Fitting a nanobody to a small, mixed patch on a bacterial regulator

The target is a Cro/Cl family transcriptional regulator from Pseudomonadota, and the binder is a nanobody of 113 residues. The site poses a problem of mixed chemistry. Small and greasy side chains lie beside an exposed lysine, a few acidic residues and several polar groups, and much of the surface is helix or loop with little depth. A binder has to cover the greasy part snugly while answering the charges around it. Every structure and every binding effect described here is a prediction from computed models; none has been measured.

Target sequence: MDKLIAYINSLDKQARADFVSRCGTSENYMRKARSTGQQFRCELCVAIERASSGAVTRRDLREDWADVWPELAAQGAQA

Starting nanobody: DVQLQASGGGSVQAGGSLRLSCVASQNIVSEWPMGWYRQVPGSQRERVALIFNHLIQYAGSVEGRFTISRDNAKNSIYLQMNNLKPEDSAVYYCRAVWDSDYWGQGTQVTVSS

On the target, the patch centres on Ala6, Tyr7, Leu11 and Ala55, with Lys3 and Glu49 among the charged residues nearby. On the nanobody, the mutations fall in three loops: CDR1 (residues 30 to 33 here), CDR2 (50 to 55) and CDR3 (95 to 99). The starting design has no binding pose that the model trusts, so the first parent offers no reliable contacts to reason from.

Trial 1 combines Asn53Phe in CDR2 with Val97Thr + Trp98Phe in CDR3. The variant ranks lower than the parent, so the starting design is kept. The mutations add an aromatic ring at 53, make 97 more polar and shrink the ring at 98. Neither version has a trustworthy pose, so contacts cannot explain the result.

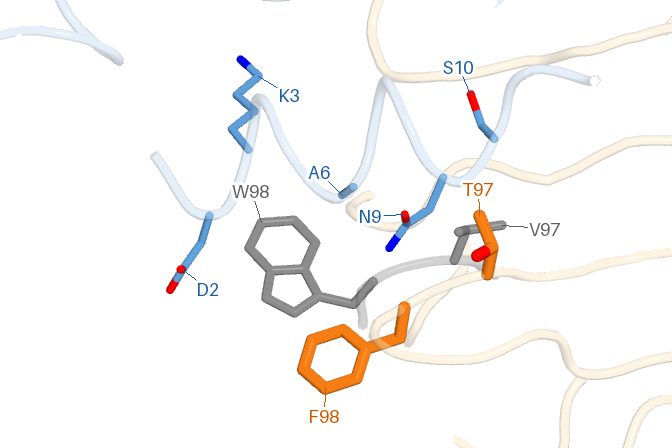
Trp98Phe and Val97Thr near target residues Asp2, Lys3, Ala6, Asn9 and Ser10, with the old side chain in gray, the new one in orange and the target in blue. These views use one predicted model apiece and draw its polar contacts as dashes; the description keeps to bonds found in a majority of the models.

Trial 2 tests Leu55Val in CDR2 and Trp98Tyr + Asp99Ser in CDR3. Together they are predicted to be deleterious, and the parent stays. Val is a smaller greasy side chain than Leu, Tyr brings a hydroxyl, and Ser removes a negative charge. The placement remains uncertain before and after, so none of these changes can be singled out.

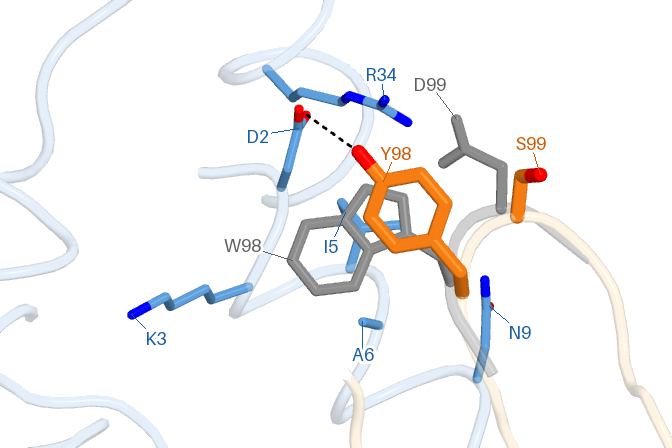
Trp98Tyr and Asp99Ser near target residues Asp2, Lys3, Ile5, Ala6, Asn9 and Arg34.

Trial 3 brings together Ser30Lys in CDR1, Phe52Leu in CDR2 and Asp99Asn in CDR3. The modelled interface deteriorates, and the starting design remains the parent. The set adds a positive charge, swaps an aromatic ring for a branched aliphatic chain and neutralises an acid. Once more there are no dependable contacts to show which change matters.

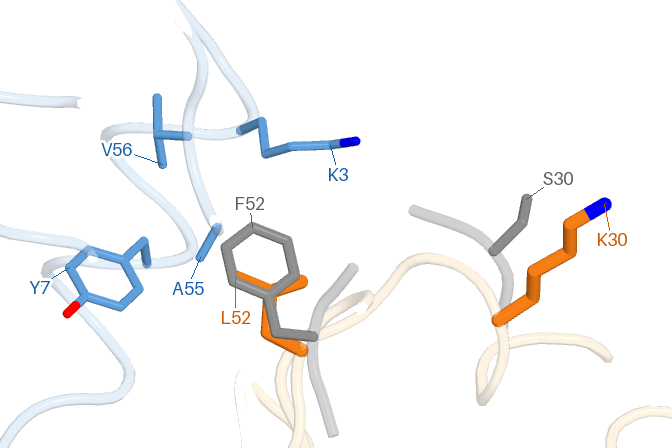
Phe52Leu and Ser30Lys near target residues Lys3, Tyr7, Ala55 and Val56.

Trial 4 stays within CDR2, with Phe52Glu + Asn53Met + Leu55Met. It ranks lower too, and is set aside. Position 52 goes from greasy to negatively charged, while 53 and 55 receive long, flexible Met side chains. The model still settles on no clear placement, so the cause stays open.

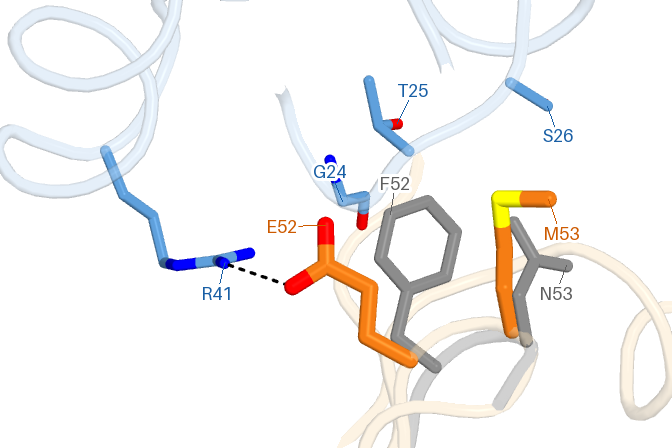
Phe52Glu and Asn53Met near target residues Gly24, Thr25, Ser26 and Arg41, with the old binder laid onto the new pose.

Trial 5 makes Phe52Met + Leu55Trp in CDR2 and Trp98Phe in CDR3. This variant ranks higher and becomes the parent. A credible pose now appears: Met52 lies against the target's Lys3, Tyr7 and Ala55, Trp55 covers Tyr7, Leu11 and Ala55, and Phe98 only grazes Ala6. The broad ring of Trp55 probably suits this greasy patch, though the three mutations are not separated.

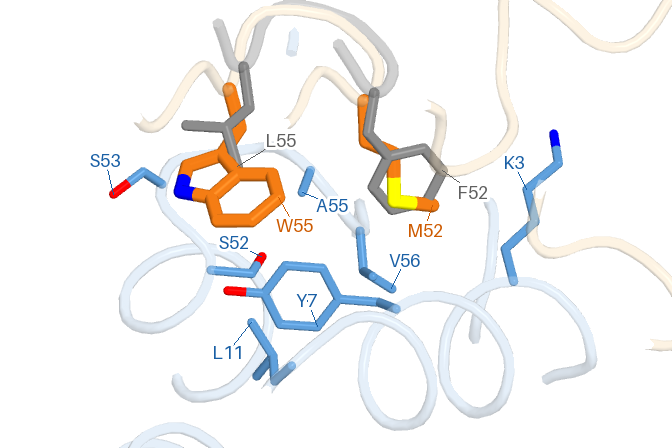
Phe52Met and Leu55Trp near target residues Lys3, Tyr7, Leu11, Ser52, Ser53, Ala55 and Val56.

Trial 6 applies His54Arg + Trp55Gly in CDR2 and Phe98Arg in CDR3. It ranks far lower, so the parent is unchanged. In the parent, His54 has no steady partner, Trp55 covers Tyr7, Leu11 and Ala55, and Phe98 makes slight contact with Ala6. The variant loses its credible pose. Gly has no side chain to replace the Trp ring, which may be part of the cause.

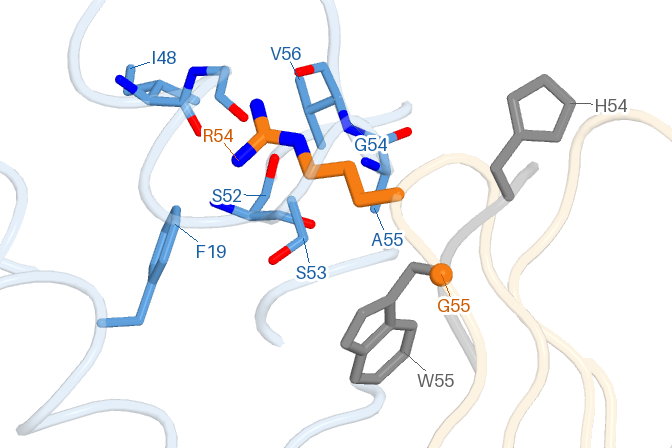
Trp55Gly and His54Arg near target residues Phe19, Ile48, Glu49, Ser52, Ser53, Gly54, Ala55 and Val56, with the variant laid onto the earlier design's pose.

Trial 7 pairs Trp32Arg + Pro33Leu in CDR1 with Val97Ile in CDR3. The set is predicted to be strongly deleterious and is dropped. In the parent, Trp32 rests on the target's Asp2, Lys3 and Ala6, while Pro33 and Val97 both touch Ala6 and Ser10. None of this survives in a reliable pose. Arg32 would place a positive charge near Lys3, a plausible but unproven source of trouble.

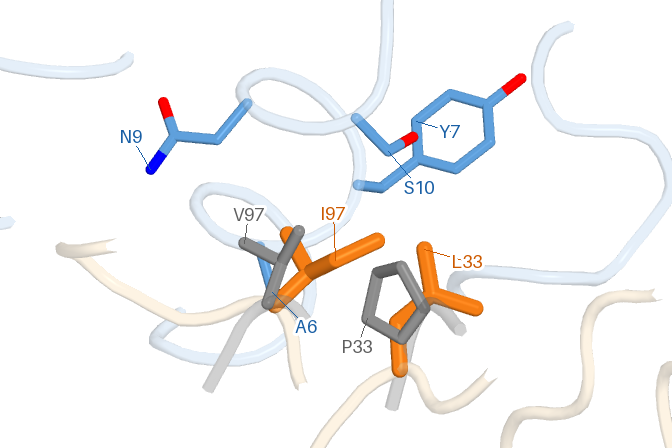
Val97Ile and Pro33Leu near target residues Ala6, Tyr7, Asn9 and Ser10.

Trial 8 changes Leu50Asp in CDR2 and Val97Phe + Phe98Leu in CDR3. The modelled interface deteriorates severely, and the parent holds. Leu50 had rested on Ser10, Val97 on Ala6 and Ser10, and Phe98 lightly on Ala6. After the change, no placement is convincing. Phe may be too bulky where Val97 fits closely, but the trio does not isolate it.

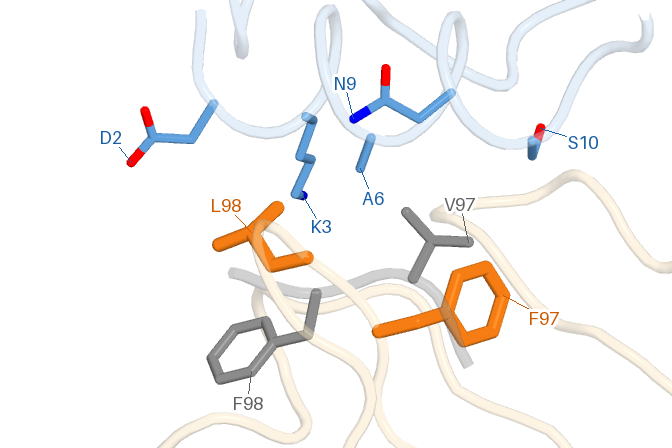
Val97Phe and Phe98Leu near target residues Asp2, Lys3, Ala6, Asn9 and Ser10.

Trial 9 is a single mutation, Arg95His, at the start of CDR3. It ranks far lower, and Arg95 is retained. The Arg side chain hydrogen-bonds to the backbone of the target's Asn9; with His, the trusted pose disappears. Because nothing else changes, the predicted harm belongs to this swap. His is shorter and less reliably charged, but the contacts do not show which property counts.

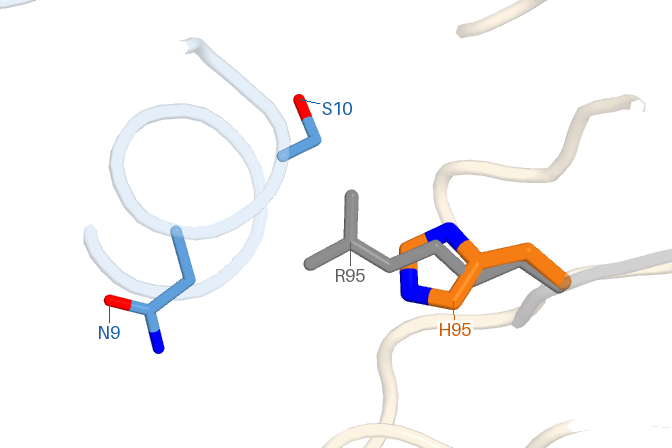
Arg95His near target residues Asn9 and Ser10, with the variant laid onto the earlier design's pose.

Trial 10 is another single mutation, Met52Tyr in CDR2. It is predicted to be highly deleterious, so Met52 stays. Met52 lies along Lys3, Tyr7 and Ala55, and no such contacts can be relied on once Tyr replaces it. A slim, flexible side chain probably fits this spot better than a rigid ring.

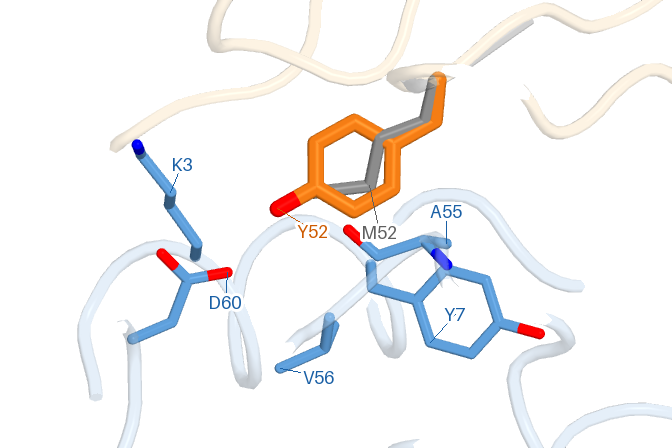
Met52Tyr near target residues Lys3, Tyr7, Ala55, Val56 and Asp60, with the variant laid onto the earlier design's pose.

Trial 11 joins Trp32Tyr in CDR1, Trp55Pro in CDR2 and Val97Ile in CDR3. The variant ranks far below the parent and is not carried forward. Both Trp residues had broad contacts, Trp32 with Asp2, Lys3 and Ala6, and Trp55 with Tyr7, Leu11 and Ala55. The model no longer gives a reliable pose. Pro cannot match the aromatic surface of Trp55, which may contribute.

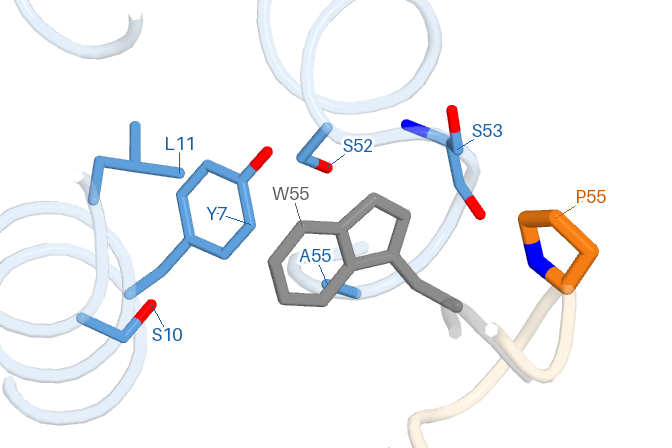
Trp55Pro near target residues Tyr7, Ser10, Leu11, Ser52, Ser53 and Ala55.

Trial 12 makes Pro33Asp in CDR1, Met52Phe in CDR2 and Phe98Tyr in CDR3. The modelled interface again deteriorates sharply, leaving the parent in place. Pro33 had touched Ala6 and Ser10, Met52 had covered Lys3, Tyr7 and Ala55, and Phe98 had brushed Ala6. All of these lose their dependable placement. Asp33 would put a charge against small, greasy Ala6, a possible but unisolated cause.

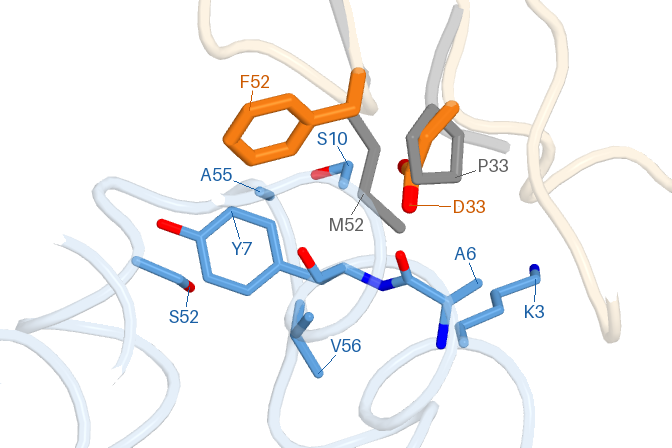
Met52Phe and Pro33Asp near target residues Lys3, Ala6, Tyr7, Ser10, Ser52, Ala55 and Val56, with the variant laid onto the earlier design's pose.

Trial 13 tests Val97Ile in CDR3 alone. It ranks higher and becomes the new parent. Val97 touches Ala6 and Ser10; Ile97 keeps both and adds Asn9, probably because its aliphatic chain is slightly larger. The Arg95 hydrogen bond to the backbone of Asn9 is lost, yet the prediction still improves, so that bond alone cannot account for the earlier Arg95His result.

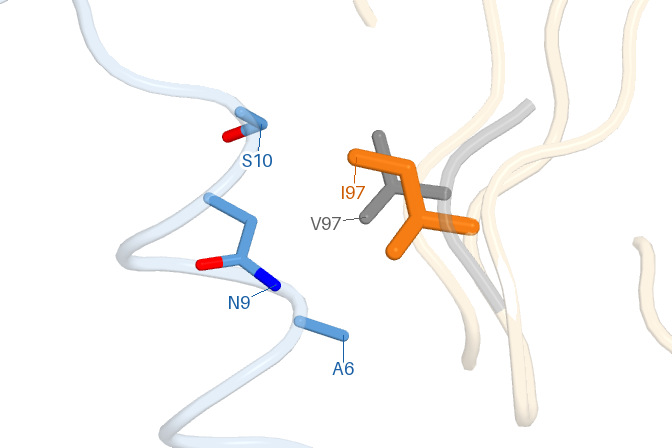
Val97Ile near target residues Ala6, Asn9 and Ser10.

Trial 14 combines His54Arg in CDR2 with Ile97Val + Phe98Tyr in CDR3. The modelled interface improves, and all three mutations carry forward. His54 had no steady partner, whereas Arg54 forms a salt bridge with the target's Glu49 and rests on Gly54. Val97 gives up the Asn9 contact, and Tyr98 lightly touches Met1 and Ala6. The new pairing of opposite charges is the likeliest help, although the trial does not isolate it.

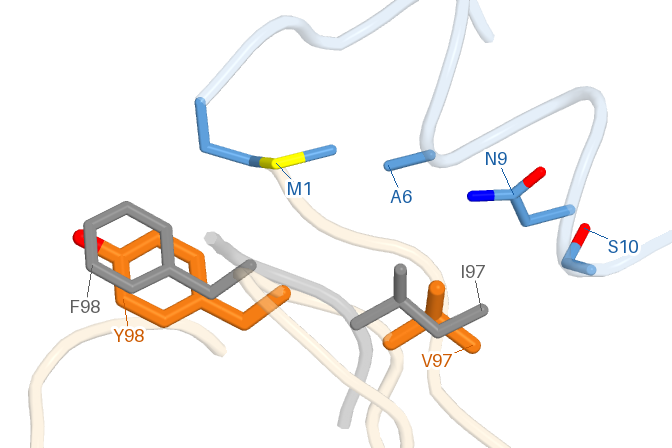
Ile97Val and Phe98Tyr near target residues Met1, Ala6, Asn9 and Ser10.

Trial 15 introduces Trp32Gln in CDR1, Met52Leu in CDR2 and Tyr98Phe in CDR3. It ranks far lower, so the parent survives. Trp32 had covered Met1, Asp2, Lys3 and Ala6, but Gln32 only grazes Ala6. Leu52 keeps the Met52 contacts, and Phe98 gains a hydrogen bond from its backbone to Asn9. A new salt bridge between the binder's Asp99 and the target's Arg34 does not rescue the ranking. Losing the large aromatic surface at 32 is the likeliest cause.

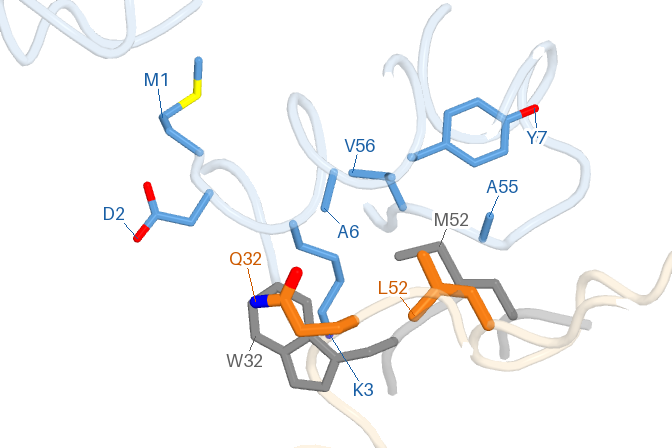
Met52Leu and Trp32Gln near target residues Met1, Asp2, Lys3, Ala6, Tyr7, Ala55 and Val56.

Trial 16 tries Pro33Thr in CDR1, Met52Asp in CDR2 and Asp99Val in CDR3. The combination is predicted to be strongly deleterious and is rejected. Pro33 had touched Ala6 and Ser10, Met52 had covered Lys3, Tyr7 and Ala55, and Asp99 had made slight contact with Met1. No reliable arrangement remains. Asp52 is short and charged, so it would cover Tyr7 and Ala55 poorly, but its share of the loss is unknown.

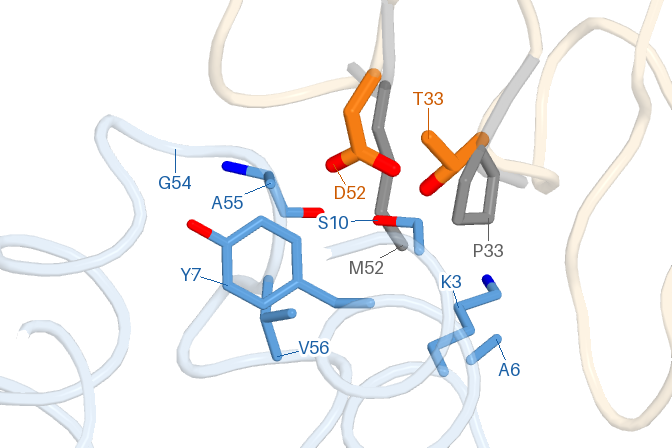
Met52Asp and Pro33Thr near target residues Lys3, Ala6, Tyr7, Ser10, Gly54, Ala55 and Val56, with the variant laid onto the earlier design's pose.

Trial 17 makes Glu31Asp in CDR1, Leu50Asp in CDR2 and Val97Ile in CDR3. It ranks higher and replaces the parent. Asp31 preserves the salt bridge to the target's Lys3, while Asp50 gives up a slight contact with Ser10. Ile97 regains Asn9 beside Ala6 and Ser10, and the side chain of Arg47, in the framework, now hydrogen-bonds to the backbone of Ser10. The fuller aliphatic contact at 97 fits the earlier single-mutation result, but the other two changes may also matter.

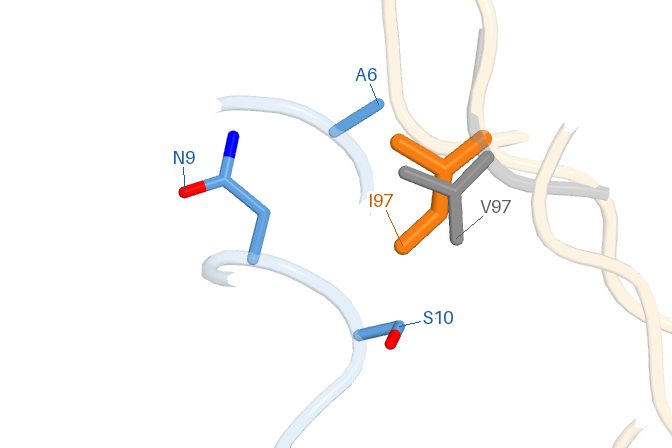
Val97Ile near target residues Ala6, Asn9 and Ser10.

The Trial 17 design is the best overall. It ranks far higher than the starting nanobody, and the model is confident in its predicted interface.

Final nanobody: DVQLQASGGGSVQAGGSLRLSCVASQNIVSDWPMGWYRQVPGSQRERVADIMNRWIQYAGSVEGRFTISRDNAKNSIYLQMNNLKPEDSAVYYCRAIYDSDYWGQGTQVTVSS

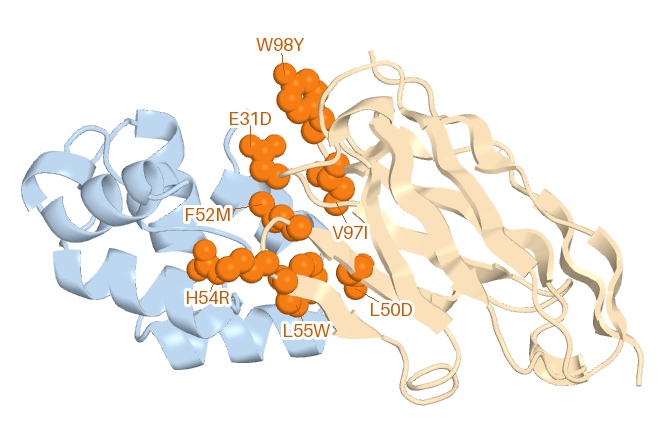
The whole final complex, with the target in pale blue, the binder in pale orange and the side chains that differ from the start as orange spheres.

The predictions favor a binder that covers the greasy patch from two sides and answers the charges at its edges. In CDR2, position 52 wants a slim, flexible, greasy side chain: Met is the best found, Tyr alone is predicted to be harmful, and Leu keeps the contacts but appears only in sets that rank lower. Position 55 favors the broad ring of Trp over Tyr7, Leu11 and Ala55; Gly and Pro appear only in failing combinations. Asn53 is worth keeping, since its side chain hydrogen-bonds to the backbone of the target's Ala55.

In CDR1, Trp32 offers wide aromatic cover, and Arg, Tyr and Gln all come in sets that rank far lower. Pro33 fits beside Ala6 and Ser10, with no replacement yet supported. In CDR3, position 97 wants a medium aliphatic side chain. Ile beats Val when tested alone, while Thr and Phe occur only in losing sets. Arg95 should stay, though its hydrogen bond does not fully explain why.

Charge belongs where it finds a partner: an acid at 31 for Lys3, and Arg at 54 for Glu49. Position 98 makes little contact, and Phe and Tyr each appear in both better and worse sets, so it offers no firm rule. Asp50 is acceptable in the best design without steady contact of its own. The main things to avoid are a bulky ring at 52 and, with less certainty, the loss of either Trp.